Scientist: The target is a coiled coil domain-containing protein from Photobacterium, possibly just one domain of it. What is the site like?

Colleague: It is mostly helical, with charged side chains surrounding a few hydrophobic ones. All structures and outcomes here are computed, not measured.

Scientist: The target sequence is: MREYEMDRKAFVEKLSAQMKEINAEIDKLEAKAQHSSAELKEKYRDEIQQLKTRKAEADKKLEEVKHASEAAWGELRQGAEEAFDSMKKAFRAARDKYK

The starting antibody Fv is: VH: QVQLVQSGAEVKKPGASVKVSCKAFGYTFTDHEIHWVRQAPGQGLEWVGWIDPEDGETNYAQKFQGRVTMTRDTSISTAYMELSRLRSDDTAVYYCARYLQFSDGLGIWGQGTMVTVSS VL: DIQMTQSPSSVSASVGDRVTIACRASESLPFGVNWYQQRPGKAPQLLIYASKFLQSGVPSRFSGSGSGTDFTLTINSLQPEDFATYYCQQDDSYPWTFGGGTKLEIK

Here is the predicted structure of the unmutated complex.
Amino acid sequence: MREYEMDRKAFVEKLSAQMKEINAEIDKLEAKAQHSSAELKEKYRDEIQQLKTRKAEADKKLEEVKHASEAAWGELRQGAEEAFDSMKKAFRAARDKYK
Amino acid sequence: QVQLVQSGAEVKKPGASVKVSCKAFGYTFTDHEIHWVRQAPGQGLEWVGWIDPEDGETNYAQKFQGRVTMTRDTSISTAYMELSRLRSDDTAVYYCARYLQFSDGLGIWGQGTMVTVSS
Amino acid sequence: DIQMTQSPSSVSASVGDRVTIACRASESLPFGVNWYQQRPGKAPQLLIYASKFLQSGVPSRFSGSGSGTDFTLTINSLQPEDFATYYCQQDDSYPWTFGGGTKLEIK
């Protein structure tokens, strides 16, 4: 399975594009929360904060991959993938709460 | 040789329940979510929900909440979906599928289980 | 729920043709879309994930593109085995939703 996976450049491109889109979506979620009732703001605060925490972790892992040598990036790949999966799960949770 | 093998077709009356099994082969069962997707005859695909086999956590589409229960037995690498209070519009092929964490899609699908609900 | 609108609902084409299938989401999809192929009587198979990345074993004549709300699947030089129904799918928000499908038929 892994022998058909993208190279480092494609991997970084995918994760960078997803990170950029997530940043824009967090801004939208925060704007919605600011214009919501106090009850809704409290219900969603923890989810938005969890998303920001997981995004920061994913961003850190992406930066490690970007700065790794071609020989070293394979060791960092799984950690970056796991951090992005965790961020995506947090995003789904946050988006679900603002529906 | 990664595969998901589902239980056989079921015919049920309205008001009954059905439990479909999905046995995993060729990978570590607890490492990946199992999603359930159904398809009514001649229709498109409809997501039912998922279960995380590691801890049993579930997430159901709202339209099935209260009627669907997803469970698993890690000792036999098997996931289950039970749908209760069946109606004729629950007639569908029910698929289990493995979420591919790193490729972000439903990459491995069971063969499907036809559930027919008729009087 | 995020609505996924596919077009066309069906298309007739010949072996060797290029076909483009569109998928529009009712909301922005930062994770992109997944594309599935379903042959008659078979389970769906993942073709493309995250809008443009080919699943292992998928021929290079398949490609995906798009971002935001607008996505496309392109099949270059159709082969006999490509005549099937194609679905786009979002995994950004629960419930996960699929497009209505595009049936690709031999002309």

Colleague: Numbering is sequential along each chain. Antibody residues are marked heavy-chain or light-chain; the rest are the target's.

Scientist: What does the first trial, light-chain Phe31 to His in CDR-L1, do?

Colleague: It ranks far lower than the start. The phenylalanine rests against Ile22, Lys88, Phe91 and Arg92, whereas histidine yields no reliable pose. A smaller, polar ring probably suits those hydrophobic groups and side-chain stems poorly.

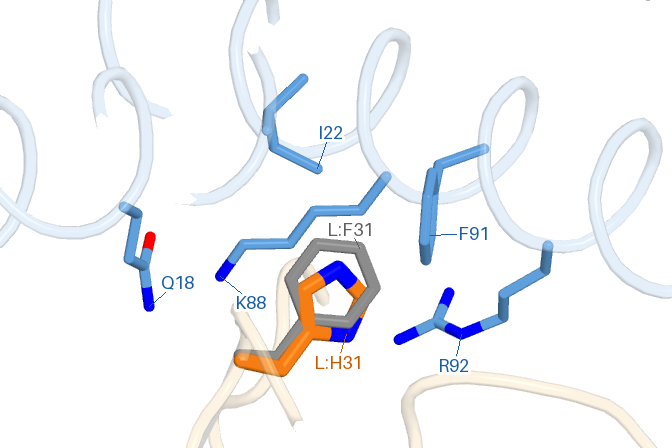
Light-chain Phe31 (gray) to His (orange), overlaid on the earlier pose, with target residues including Ile22 and Phe91 in blue. Each close-up shows one of several predicted models, with close polar atoms joined by dashes; some don't hold up in repeat predictions, and the text doesn't count them.

Scientist: And light-chain Phe31 to Glu?

Colleague: The calculation strongly disfavors it. The aromatic ring is gone, and the antibody cannot be placed confidently. Burying a charge beside Ile22 and Phe91 is likely costly, even with Lys88 and Arg92 nearby.

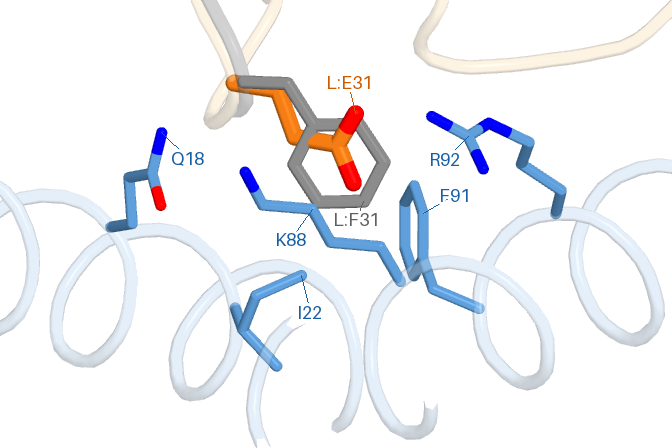
Light-chain Phe31 to Glu, overlaid on the earlier pose near Ile22, Lys88 and Arg92.

Scientist: What about heavy-chain Gln101 to Asn in CDR-H3, with light-chain Asp91 to Tyr in CDR-L3?

Colleague: Together they rank about level with the start, which stays the current lead. The glutamine hydrogen-bonds to Asp85, which the shorter asparagine hardly reaches. The tyrosine preserves the aspartate's backbone hydrogen bond to Arg92. Elsewhere, heavy-chain Phe102 gains packing while salt bridges to Lys14 and Glu13 disappear, so gains and losses may cancel.

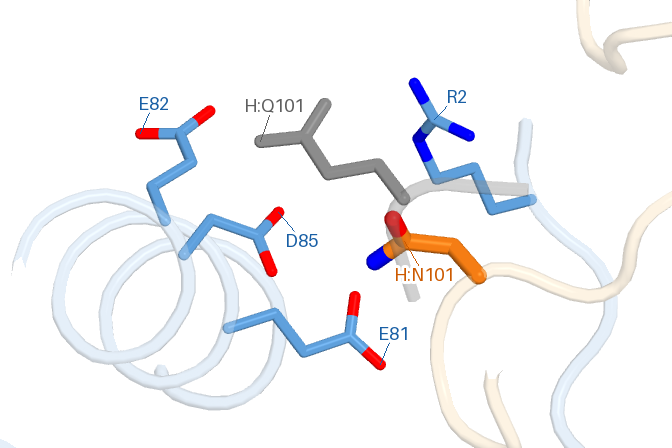
Heavy-chain Gln101 to Asn, near Glu81 and Asp85.

Scientist: And heavy-chain Gln101 to Arg, with light-chain Tyr94 to Asp in CDR-L3?

Colleague: The pair is computed to be neutral and is not kept. Arginine only grazes Arg2 and Asp85, giving up the hydrogen bond, and aspartate loses the tyrosine's packing on Arg92. The contacts don't explain why this costs so little.

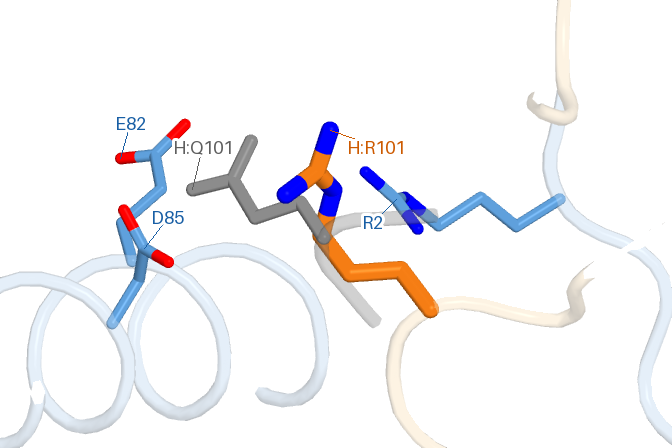
Heavy-chain Gln101 to Arg, near Arg2 and Asp85.

Scientist: How does light-chain Pro30 to His, in CDR-L1, fare?

Colleague: It ranks far lower. Proline nestles against Glu21, Ile22, Glu25 and Phe91, while histidine leaves the pose uncertain. The compact proline may both fit this surface and hold the loop in shape.

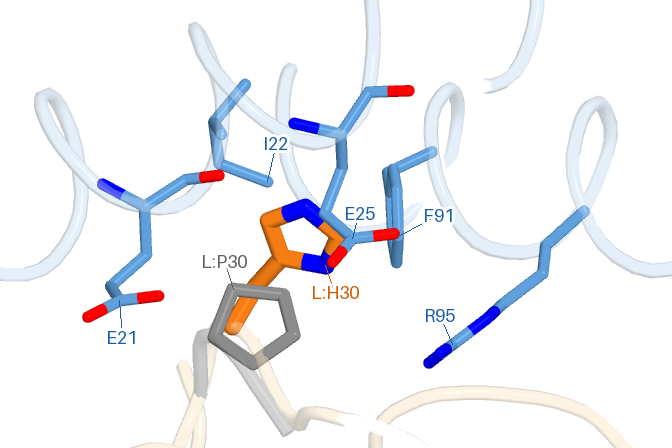
Light-chain Pro30 to His, overlaid on the earlier pose near Glu21, Ile22 and Phe91.

Scientist: And heavy-chain Tyr99 to Trp, in CDR-H3?

Colleague: The ranking is essentially unchanged, so tyrosine stays. It only brushes Arg92, and tryptophan makes no consistent contact, suggesting a peripheral position.

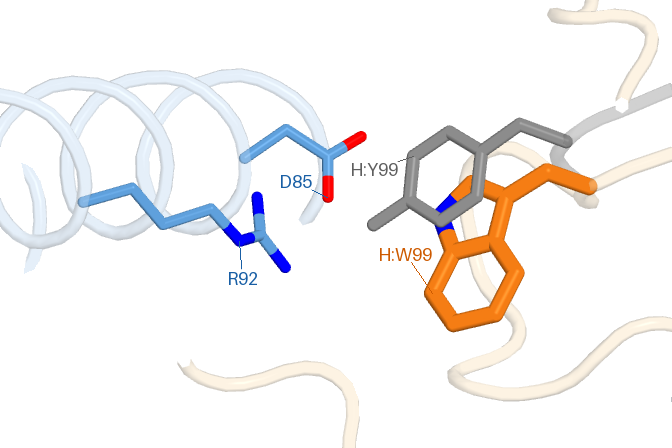
Heavy-chain Tyr99 to Trp, with Asp85 and Arg92.

Scientist: What about light-chain Asp92 to Ser, in CDR-L3?

Colleague: It is computed to be favorable and becomes the current lead. A salt bridge with Arg95 gives way to glancing contacts with Phe91, Arg92 and Arg95, while light-chain Tyr94 gains a backbone hydrogen bond to Lys99. The loop may settle better, though serine's own contacts don't explain the gain.

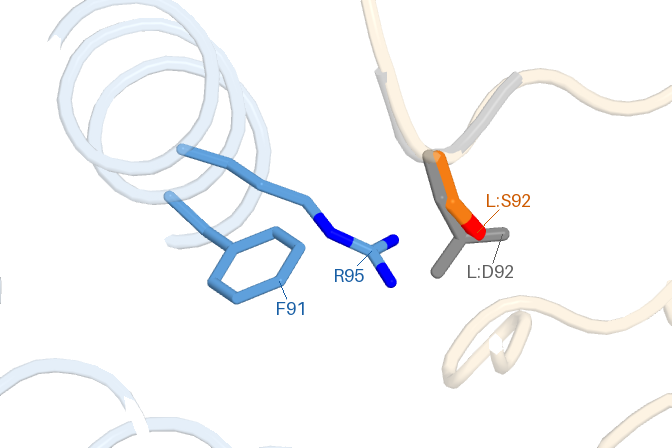
Light-chain Asp92 to Ser, near Phe91 and Arg95.

Scientist: What does heavy-chain Asp104 to Leu, in CDR-H3, do?

Colleague: It is strongly disfavored by the calculation. The aspartate forms salt bridges with Lys14 and Lys88 and a hydrogen bond with Gln18. Leucine's side chain can do neither, and no dependable pose emerges. This basic patch appears to need an acidic partner.

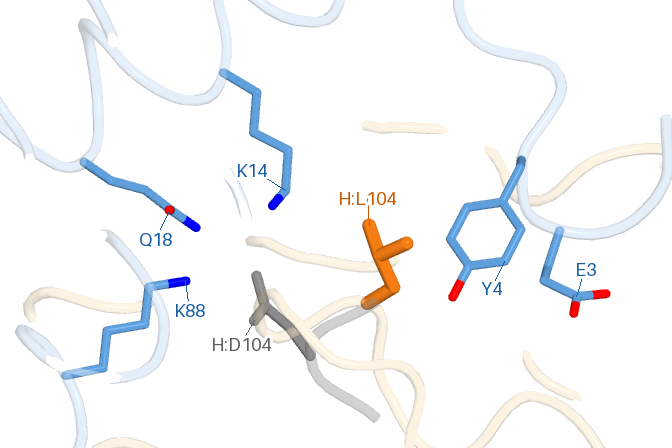
Heavy-chain Asp104 to Leu, with Lys14, Gln18 and Lys88.

Scientist: And light-chain Phe31 to Tyr?

Colleague: It ranks far below the current lead. Phenylalanine's packing against Ile22, Lys88, Phe91 and Arg92 gives way to an uncertain pose. Only a hydroxyl is added, so the pocket probably lacks room or a partner for it.

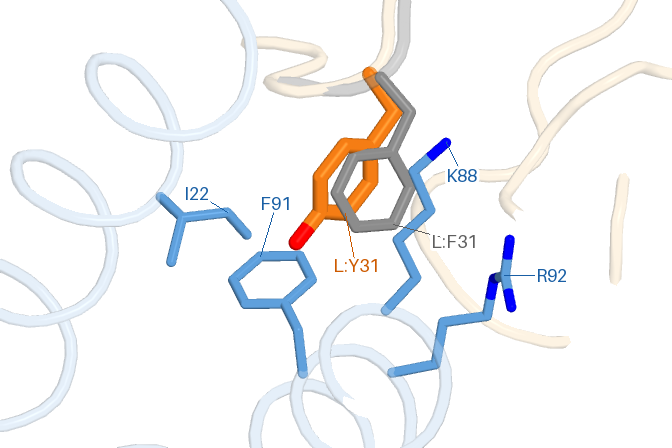
Light-chain Phe31 to Tyr, overlaid on the earlier pose near Ile22 and Phe91.

Scientist: How about light-chain Ser93 to Asn, in CDR-L3?

Colleague: That is computed to be unfavorable. Both residues hydrogen-bond to Arg95, and asparagine also packs against it, so the contacts don't account for the drop. Serine stays.

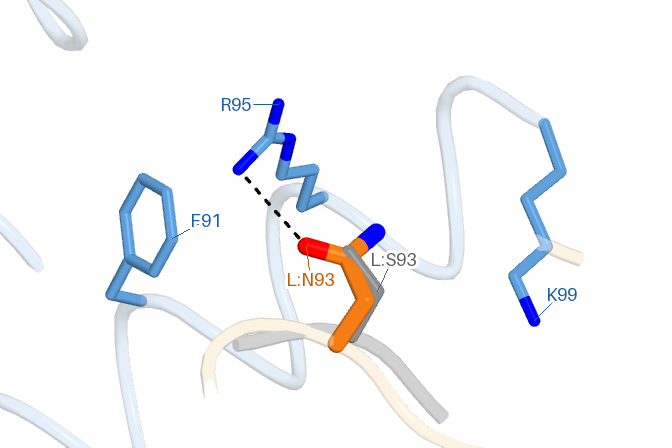
Light-chain Ser93 to Asn, near Arg95 and Lys99.

Scientist: And heavy-chain Phe102 to Ser, in CDR-H3?

Colleague: It ranks higher and is carried forward. Phenylalanine lies against Glu81 and makes a backbone hydrogen bond to Tyr4; serine makes one to Lys14 instead. A polar residue may suit these charged surroundings better than a bulky ring, although heavy-chain Glu33 now approaches the similarly charged Asp85.

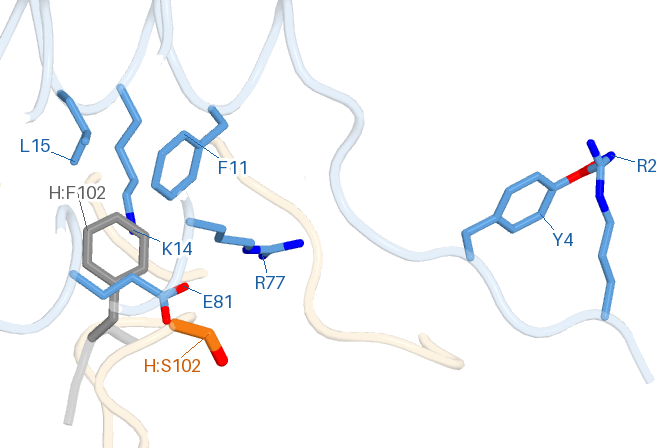
Heavy-chain Phe102 to Ser, with Tyr4, Lys14 and Glu81.

Scientist: What happens with light-chain Pro30 to Phe?

Colleague: It is computed to be highly unfavorable. The new ring still meets Glu21 and Glu25 but trades Phe91 for Arg95. As with histidine, a larger residue seems unable to reproduce proline's fit or backbone constraint.

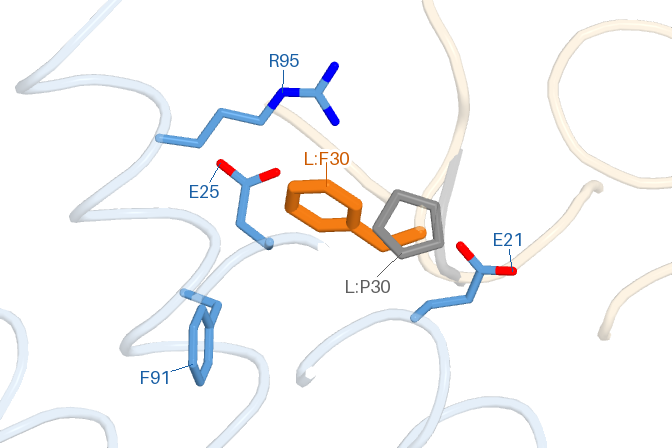
Light-chain Pro30 to Phe, with Glu21, Glu25, Phe91 and Arg95.

Scientist: And heavy-chain Ser102 to Glu?

Colleague: It ranks about the same, so serine remains. The backbone hydrogen bond to Lys14 goes, and glutamate sits near another acid, Glu3. This tolerance suggests that the earlier gain owes more to removing phenylalanine than to that bond.

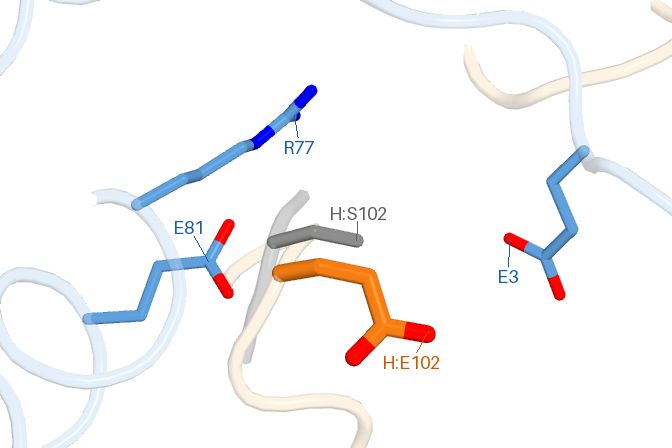
Heavy-chain Ser102 to Glu, with Glu3, Arg77 and Glu81.

Scientist: What does light-chain Phe31 to Tyr do in the current lead?

Colleague: Again it ranks far lower. Phenylalanine has the same partners as before, and tyrosine again gives no trustworthy pose. The altered CDR-H3 does not appear to relax this preference.

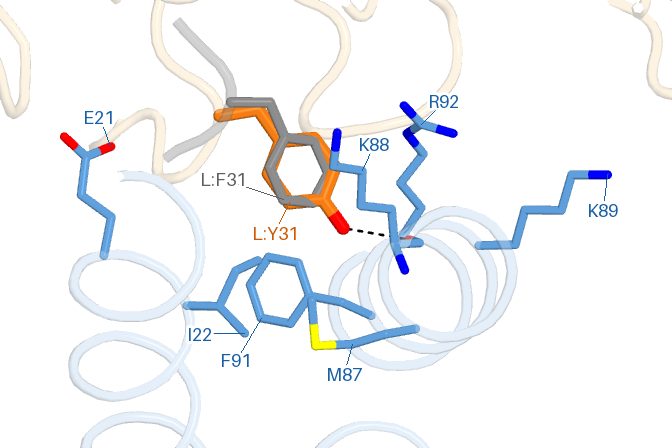
Light-chain Phe31 to Tyr, with Ile22, Met87, Lys88 and Phe91.

Scientist: And light-chain Tyr94 to Leu with light-chain Trp96 to Glu, both in CDR-L3?

Colleague: The pair is favored by the calculation and joins the current lead. Both original rings lie against Arg92; leucine keeps that packing, while glutamate forms a salt bridge with it. The pose shifts: light-chain Ser28 gains a hydrogen bond to Arg95, heavy-chain Asp104 loses its bridge to Lys88, and light-chain Phe31 stops packing on Arg92. Charge pairing plausibly helps, but neither replacement can be credited alone.

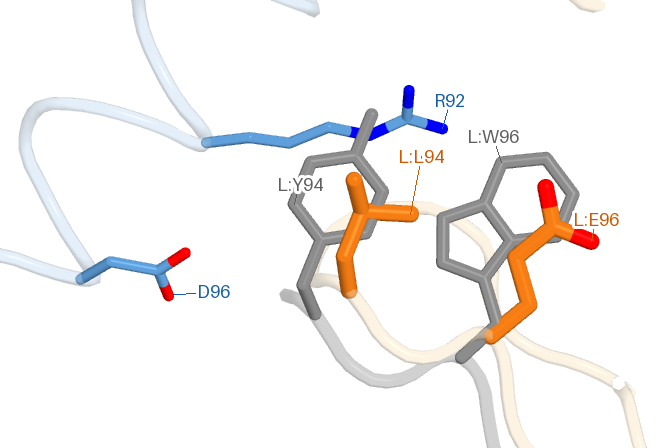
Light-chain Tyr94 to Leu and Trp96 to Glu, near Arg92 and Asp96.

Scientist: What about light-chain Ser92 to Asp, restoring the starting residue?

Colleague: It ranks lower, so serine stays. Serine skims Phe91 and Arg92; aspartate also skims Arg95, without recovering its original salt bridge. These faint contacts don't explain the difference, but serine is preferred in both backgrounds.

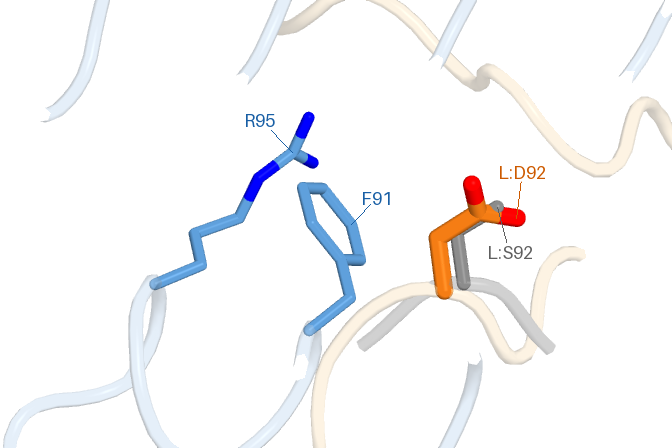
Light-chain Ser92 to Asp, near Phe91 and Arg95.

Scientist: Which design ranks highest overall?

Colleague: The one combining heavy-chain Phe102 to Ser with light-chain Asp92 to Ser, Tyr94 to Leu and Trp96 to Glu. It ranks far above the start, with a confidently predicted interface.

Its sequence is: VH: QVQLVQSGAEVKKPGASVKVSCKAFGYTFTDHEIHWVRQAPGQGLEWVGWIDPEDGETNYAQKFQGRVTMTRDTSISTAYMELSRLRSDDTAVYYCARYLQSSDGLGIWGQGTMVTVSS VL: DIQMTQSPSSVSASVGDRVTIACRASESLPFGVNWYQQRPGKAPQLLIYASKFLQSGVPSRFSGSGSGTDFTLTINSLQPEDFATYYCQQDSSLPETFGGGTKLEIK

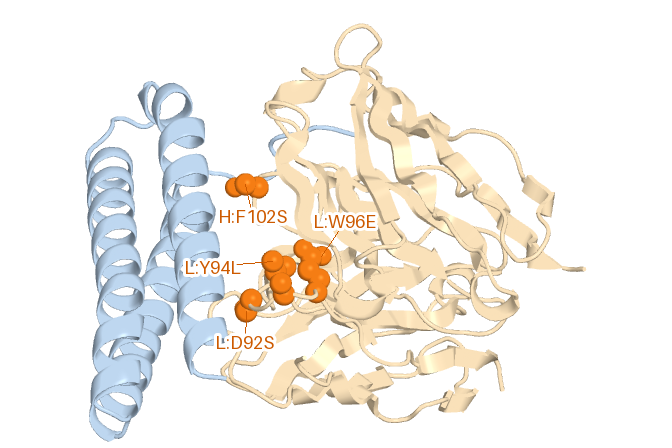
The final complex, with the target pale blue, the antibody pale orange and side chains that differ from the start as orange spheres.

Scientist: So what does this target want from a binder?

Colleague: The predictions favor a hydrophobic center, with light-chain Pro30 and Phe31 against Ile22 and Phe91. Around it they favor complementary charges: heavy-chain Asp104 facing Lys14, and light-chain Glu96, alongside light-chain Leu94, facing Arg92. Light-chain Phe53 adds packing on Met6 and Ala10, though no trial probes it.

Serine is favored at light-chain positions 92 and 93, and serine or glutamate suits heavy-chain position 102. The predictions argue against large rings at light-chain position 30, polar or charged groups at light-chain position 31, and a hydrophobic replacement for heavy-chain Asp104.